Minibinder designs against a Brevibacillus cell wall hydrolase

Target, a cell wall hydrolase from Brevibacillus: MAYPYGEPLENYDELEGRDSVDLLARIIYAEASTESKEGKRGVAFVIQNRKELVRNKAPHHKEFGKKATFESVILHPGQFNGAESDQMLKPVLKSKAWKDSLDIAQNLSDQDNPIGTCLWFNGVKVFQKNTTSNEKYYTGWGGKAKIVEREDIGDHVFFRVEGYSVTK

Starting binder: QRLEDLSEEEMREEFRRRFEIRQRLQRMLQRVEERRRGASGNSESFLAQLRGMSIPELIQMAMANRGELSPEDQAFLMALLQ

Here is the predicted structure of the unmutated complex.
């Protein structure tokens, strides 16, 4: 019998309407399968922070989702490369990576948030390419956006730029 | 901003479109890597690299390898750039 969460899906249509814990576990797995549990929590809390930003209708909230739900945030087009990948559909259920991802998703309220109010993450090499040489400004969206919060965990840099806040 | 104006159904269709485009681009690049490296092609490191790439980055990589793409994959890539 397959696990109730993470059952293999054949196509992206099957992600729609799926349980929030299942979707959260899948995106943590897809984005951070090779990262430590702390790094996986980082991904989870980016998503939680975005959901809270949408719930509060904070500045720029429409960029992150239509509704304050995990589904809306996770499946918002273009926000997470992992959400648009085969890893999202068919996690390896016996792997430690999946088990840790599911544990975080099931127990999110009991997890320590290692990234504060960060709203994005990049791999370290992508981050370096997408910032000014002093790493004070993010340039990956065109122009320059001042980085005001940052946490480095494993191969990810979590960050937030000026003008974005979880609260109004 | 254009995404912000879409209905929920239009958002789902855009997500589906992006998923399909990403999958198709990744698959064509995997085929190139298999031809170049044979049984050693598509290492875990290479697959992780592809999974971390945005659609524009995947397009850029596909263009850099255009001469090694099948005629079918080349046609897809050119249509996508329209």
């Amino acid at each position: 019998m397959a696990y109730p969460y993470g059952e293999p899906l054949e196509n992206y249509d099957e992600l729609e309407g799926r349980d929030s814990v299942d979707l959260l576990a899948r995106i943590i797995y897809a984005e951070a399968s090779t990262e430590s549990k702390e790094g996986k929590r980082g991904v989870a809390f980016v998503i939680q922070n975005r959901k809270e930003l949408v719930r509060n209708k904070a500045p720029h909230h429409k960029e992150f989702g239509k509704k304050a739900t995990f589904e809306s945030v996770i499946l918002h087009p273009g926000q997470f490369n992992g959400a648009e990948s085969d890893q999202m559909l068919k996690p390896v259920l016996k792997s430690k990576a999946w088990k840790d991802s599911l544990d975080i998703a099931q127990n999110l309220s009991d997890q320590d948030n290692p990234i504060g109010t960060c709203l994005w993450f990049n791999g370290v090499k992508v981050f370096q390419k997408n910032t000014t040489s002093n790493e004070k400004y993010y340039t990956g969206w065109g122009g320059k956006a001042k980085i005001v919060e940052r946490e480095d965990i494993g191969d990810h840099v979590f960050f937030r730029v000026e003008g974005y806040s979880v609260t109004k | 901003q254009r995404l912000e104006d879409l209905s929920e159904e239009e958002m789902r269709e855009e997500f589906r479109r992006r998923f399909e485009i990403r999958q198709r681009l990744q698959r064509m690049l995997q085929r190139v890597e298999e031809r170049r490296r044979g049984a050693s092609g598509n290492s875990e490191s290479f697959l992780a690299q592809l999974r971390g790439m945005s659609i524009p980055e995947l397009i850029q990589m596909a263009m850099a390898n255009r001469g090694e793409l099948s005629p079918e994959d080349q046609a897809f890539l050119m249509a996508l750039l329209q």

All structures and binding effects here were computed rather than measured, and may be mistaken.

Design 1. E20K reversed a charge in the binder's first helix, where E20 had lain against target Y12 and hydrogen-bonded to it. Relative to the starting binder, predicted binding persisted essentially unchanged. The lysine still leaned on Y12 but lost the hydrogen bond, which suggested that the bond contributed little. The starting binder remained the incumbent.

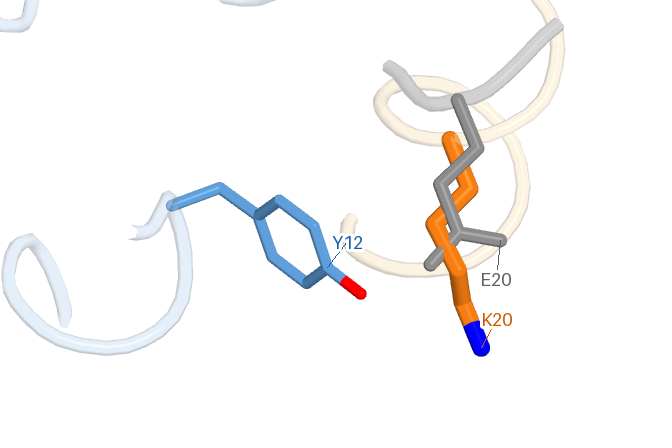
E20K beside target Y12, with the old side chain gray, the new one orange and the target blue. Here and below, any dashes link polar atoms that lie close in one sampled model; some don't hold up in repeat predictions, and the text doesn't count them.

Design 2. L3V and G52A altered the binder's N-terminal loop and second helix. L3 had touched target P77, and the backbone of G52 had hydrogen-bonded to target N81. Carrying both, the binder was improved in predicted binding. V3 contacted target H76 as well as P77, and A52 kept the backbone bond. Valine may have fitted more snugly, and alanine may have steadied the helix, but neither was tested alone. This design became the incumbent.

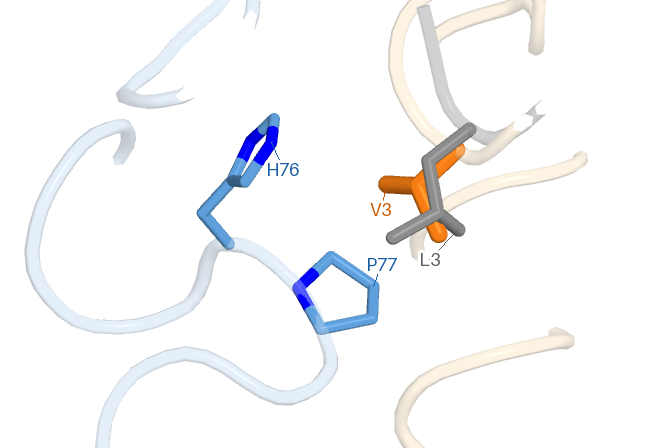
L3V with target H76 and P77.

Design 3. F19M and S54H came next. Binder F19, in the first helix, had rested against target Y12, E84, S85 and L89, while the loop residue S54 had only grazed target N81. The pair amounted to a large downgrade in modelled binding and was dropped. M19 no longer reached S85 or L89, although H54 gained a hydrogen bond to N81. A flexible methionine probably filled this site less well than a broad ring, though the histidine could have contributed to the loss.

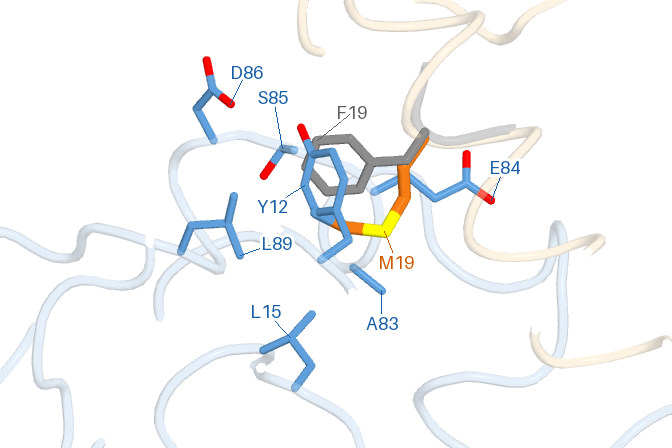
F19M among target Y12, L15, A83, E84, S85, D86 and L89.

Design 4. E4A trimmed a residue in the binder's N-terminal loop that had touched target K62, sat near the like charge of target E63 and made a backbone hydrogen bond to target K66. The variant showed a loss in predicted affinity and was set aside. Alanine kept the K62 contact and the backbone bond while removing the apparent repulsion. Binder F15 traded target Y12 for L15, but the contacts offered no clear explanation.

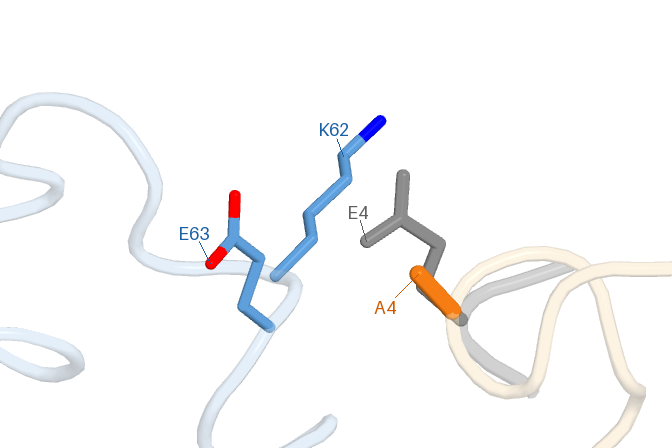
E4A with target K62 and E63.

Design 5. S54E placed an acid at the binder loop position that had skimmed target N81. Its effect on computed binding, judged against the incumbent, was about neutral. E54 hydrogen-bonded to N81, but a bond at the rim of an interface may do little more than replace one to water. The serine stayed.

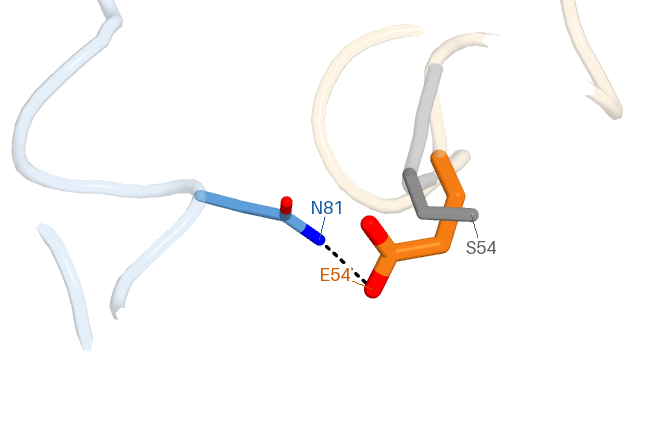
S54E beside target N81.

Design 6. E4V and E14I replaced binder glutamates with branched hydrophobic residues. E4 had lain by target K62, E63 and K66, and E14, in the first helix, against target P77. Predicted binding deteriorated sharply, and the pair was discarded. The variant could not be placed reliably on the target, so its contacts were unknown. Losing negative charge near the target's lysines may have mattered, but the two effects could not be separated.

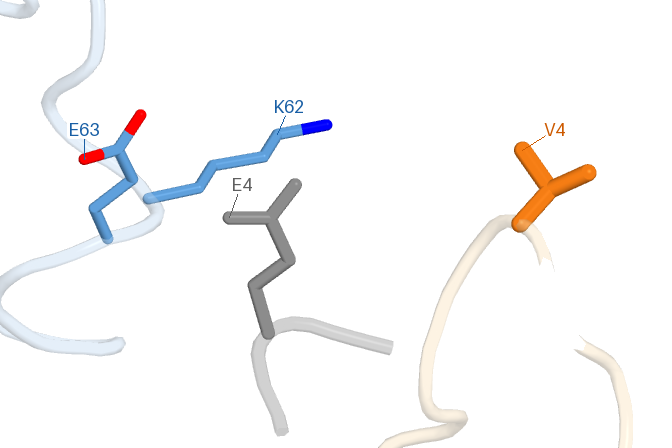
E4V, overlaid on the incumbent's pose, with target K62 and E63.

Design 7. R51H shortened a side chain in the binder's second helix that had leaned on target Q87. With histidine there, the binder was about unchanged in predicted binding. H51 kept that contact and added a hydrogen bond to Q87, suggesting that arginine was dispensable and that bonding to Q87 was worth little by itself. The incumbent stood.

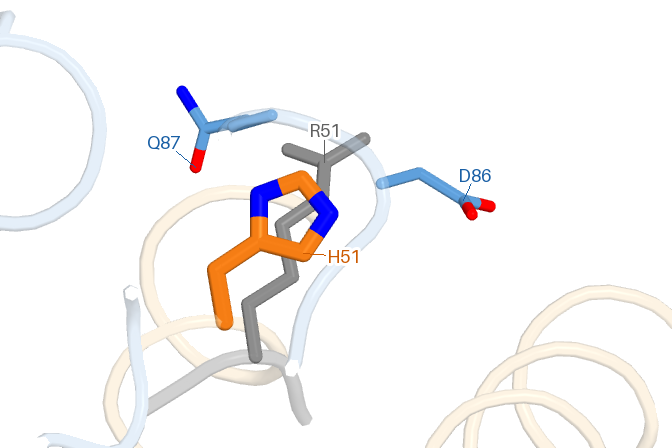
R51H with target D86 and Q87.

Design 8. R18N and E20I both fell in the binder's first helix. R18 had stretched along target P77 and G78 to a salt bridge with target E84, and E20 had hydrogen-bonded to target Y12. Together they were a severe downgrade to expected binding and were not kept. No dependable bound structure emerged. Short, neutral asparagine could not reproduce the salt bridge and is less suited to a helix. Position 20 had tolerated lysine, but that did not clear isoleucine of blame.

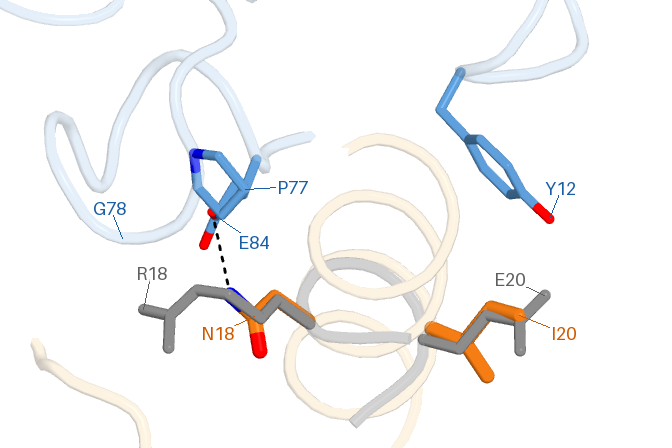
R18N and E20I with target Y12, P77, G78 and E84.

Design 9. L6V and R12W were combined. The backbone of binder loop residue L6 had hydrogen-bonded to target K66, and R12, in the first helix, had formed a salt bridge with target E16. The variant lost predicted affinity and went no further. V6 kept the backbone bond, W12 offered E16 a neutral hydrogen bond, and binder V3 lost touch with target P77. Either the missing charge pair or a shifted loop could have accounted for the decline.

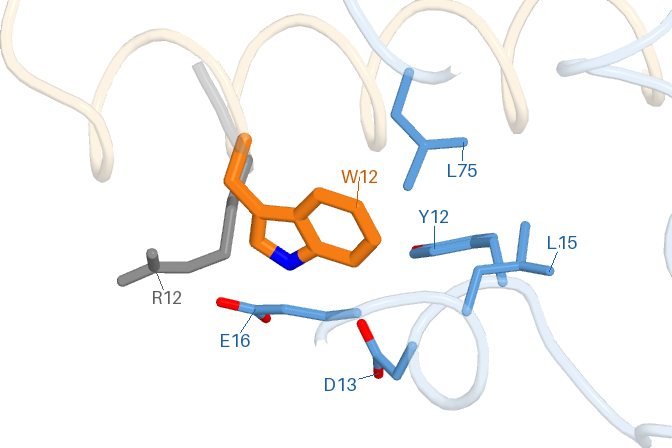
R12W with target Y12, D13, L15, E16 and L75.

Design 10. R51N returned to the binder arginine that had lain against target Q87. The effect on modelled binding was an improvement. N51 hydrogen-bonded to Q87 and to the backbone of target A30, and its own backbone bonded to target N81. Binder F19 also reached target A83, although binder R22 lost its salt bridge to target E84. Since histidine had bonded to Q87 without benefit, the gain probably came from the compact amide's closer fit and its bond to A30. This design became the incumbent.

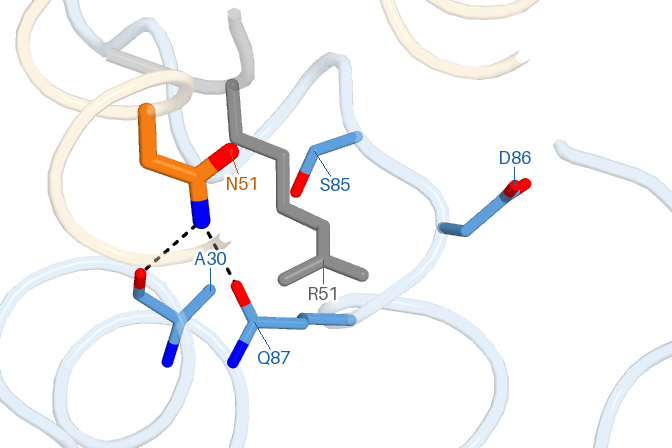
R51N with target A30, S85, D86 and Q87.

Design 11. E44D shortened an acid in the binder's second helix that had brushed target T34. Relative to the incumbent, predicted binding held about steady. D44 was just as marginal, as might be expected of a conservative change at the edge. A salt bridge appeared elsewhere, between binder E57 and target K129, without evident benefit. The substitution was not adopted.

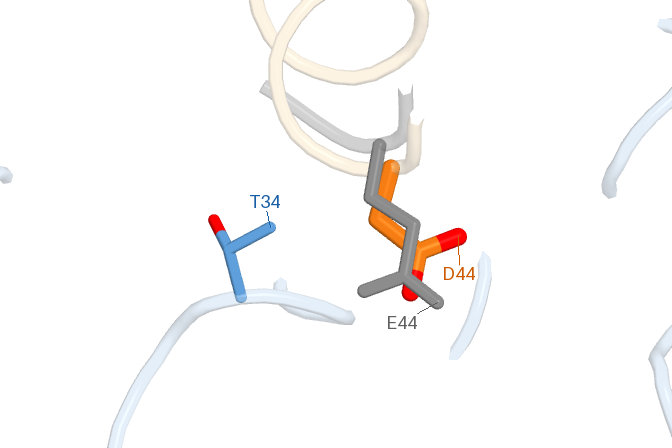
E44D beside target T34.

Design 12. F15V was paired with E44L. Binder F15, in the first helix, had nestled among target L15, L75, P77, A83 and E84, whereas E44 had hardly met target T34. Carrying these, the binder was greatly impaired in predicted binding, and the incumbent stood. Its position on the target was too uncertain to interpret. Valine was the likelier cause, being too small to span the largely hydrophobic patch that the ring had covered.

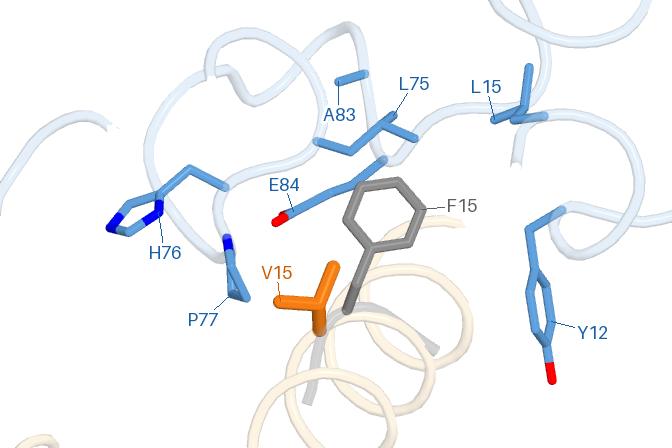
F15V, overlaid on the incumbent's pose, with target Y12, L15, L75, H76, P77, A83 and E84.

Design 13. E8A removed an acid near the start of the binder's first helix, which had formed a salt bridge with target K67. It proved a roughly neutral substitution for computed binding and was not carried forward. A8 made only glancing contact with target K66. The bridge was probably exposed to solvent and worth little.

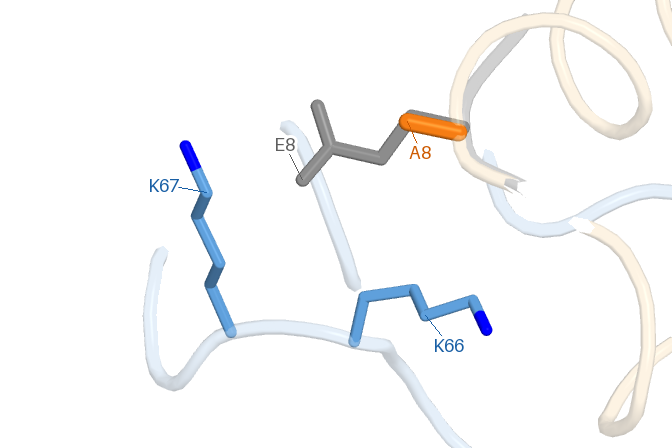
E8A with target K66 and K67.

Design 14. M11E and R18I changed the binder's first helix. M11 had touched target K66, H76 and P77, and R18 had contacted target P77, G78 and E84. The variant showed a drop in predicted affinity and was rejected. E11 gained a salt bridge to K66 but lost H76, while I18 lost G78 and the salt bridge to E84. The new charge pair apparently did not repay these losses, though each substitution's share was unclear.

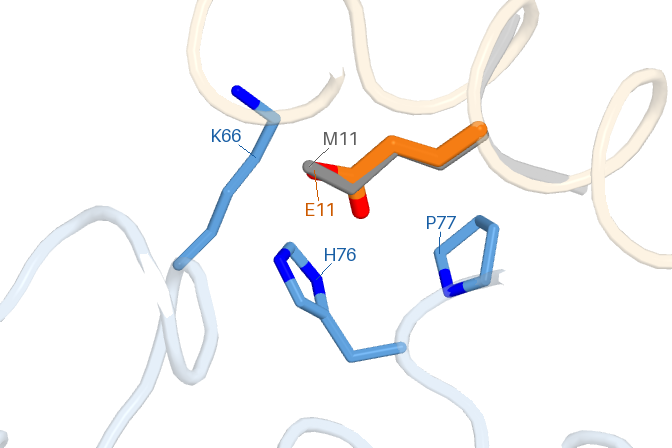
M11E with target K66, H76 and P77.

Design 15. F15I and F19I replaced neighbouring rings on the binder's first helix. F15 had covered the patch around target L15, L75 and P77, and F19 the adjoining one formed by target Y12, A83, E84, S85 and L89. The effect on predicted binding was a steep reduction, and both phenylalanines stayed. No trustworthy complex was obtained. Isoleucine is hydrophobic but shorter and branched near the backbone, so this surface seemed to need size and shape as well.

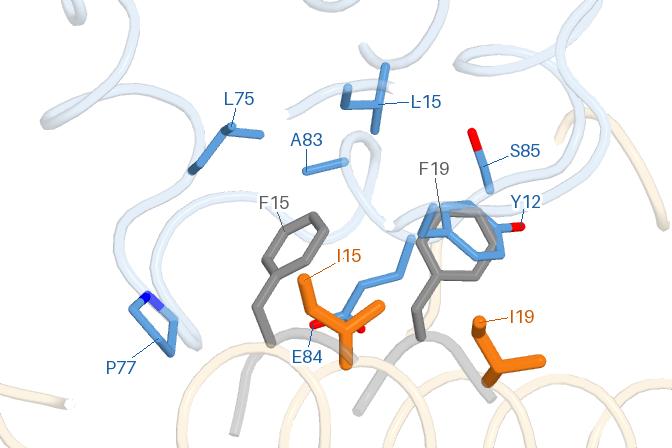
F15I and F19I with target Y12, L15, L75, P77, A83, E84 and S85.

Design 16. F19L and R22L were made on successive turns of the same helix. Binder F19 had spanned the patch between target Y12 and L89, and R22 had hydrogen-bonded to target N81 while lying along E84 and S85. Modelled binding fell far below the incumbent's, and the pair was dropped. The binding arrangement was again unresolved. Leucine at 22 could not make arginine's hydrogen bond, and every replacement of F19 had now accompanied a large loss, though always alongside another change.

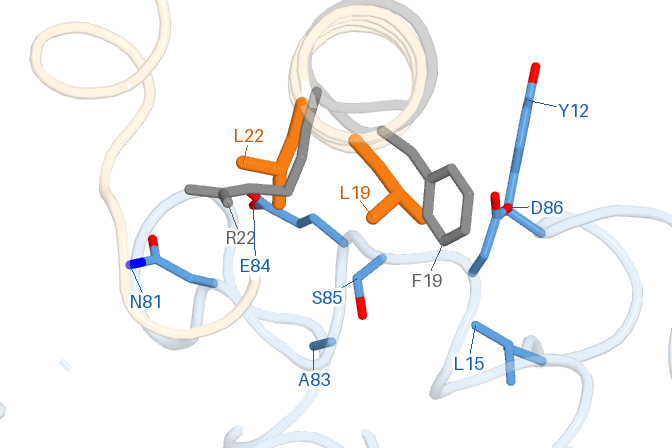
F19L and R22L, overlaid on the incumbent's pose, with target Y12, L15, N81, A83, E84, S85 and D86.

Design 17. L6M and E44L altered the binder's N-terminal loop and second helix. L6 had bonded through its backbone to target K66, and E44 had grazed target T34. With both, the binder was stronger in predicted binding and became the incumbent. M6 kept the backbone bond, L44 lightly touched target Y29, S33, T34 and Q87, and binder N51 gained a hydrogen bond to target S85. Leucine may have settled the second helix against the target, but the credit could not be divided. Its tolerance here pointed further to F15V as the problem in design 12.

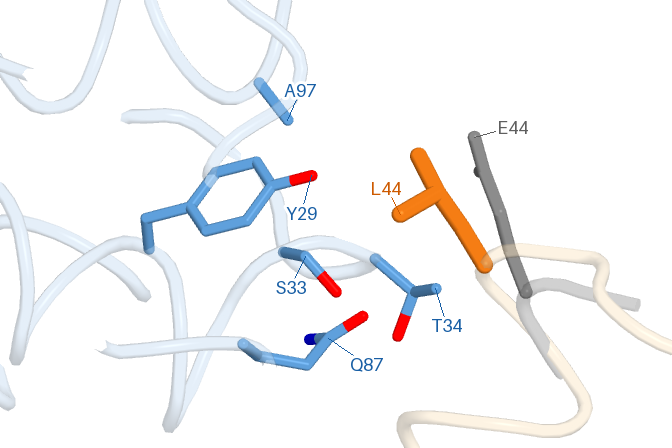
E44L with target Y29, S33, T34, Q87 and A97.

Design 18. E4A was repeated on the new incumbent, in which binder E4 touched target K62 and lay near E63 but no longer bonded to K66. This time it was about neutral for expected binding and was not adopted. A4 kept the K62 contact. The contrast with design 4 suggested that this position's value depended on the rest of the binder, and relieving the like-charge approach helped in neither case.

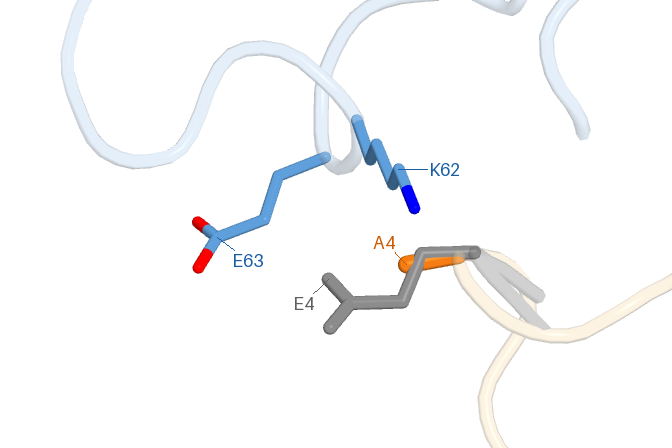
E4A with target K62 and E63.

Design 17 was the best overall, carrying L3V, L6M, E44L, R51N and G52A. Its interface was modelled with confidence, and its predicted binding was far better than that of the starting binder.

Final binder: QRVEDMSEEEMREEFRRRFEIRQRLQRMLQRVEERRRGASGNSLSFLAQLNAMSIPELIQMAMANRGELSPEDQAFLMALLQ

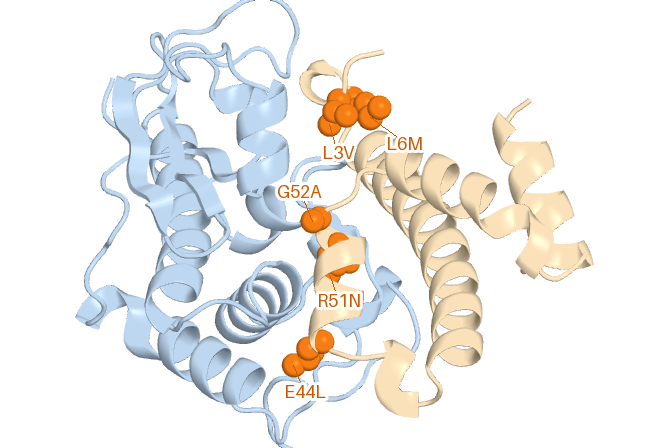
The final complex, with the target pale blue, the binder pale orange and the side chains that differ from the start shown as orange spheres.

The predictions favored an interface built on the binder's first helix, with aromatic F15 and F19 covering the target surface formed by Y12, L15, L75, P77, A83 and L89. Around them, they favored hydrophobic M11 by target H76 and P77, R18 paired with target E84, R22 bonded to target N81, and R12 near target E16. These preferences were inferred from paired substitutions. The clearest single gain came from a small amide at binder position 51, bonding to the backbone of target A30. V3 with A52, and M6 with L44, were favored as pairs.

The changes to avoid, by these predictions, were smaller aliphatic residues in place of the phenylalanines, neutral residues in place of those arginines, and hydrophobic replacement of E4 and E14 together. Changing polar contacts at binder positions 8, 20 and 54 individually made little predicted difference.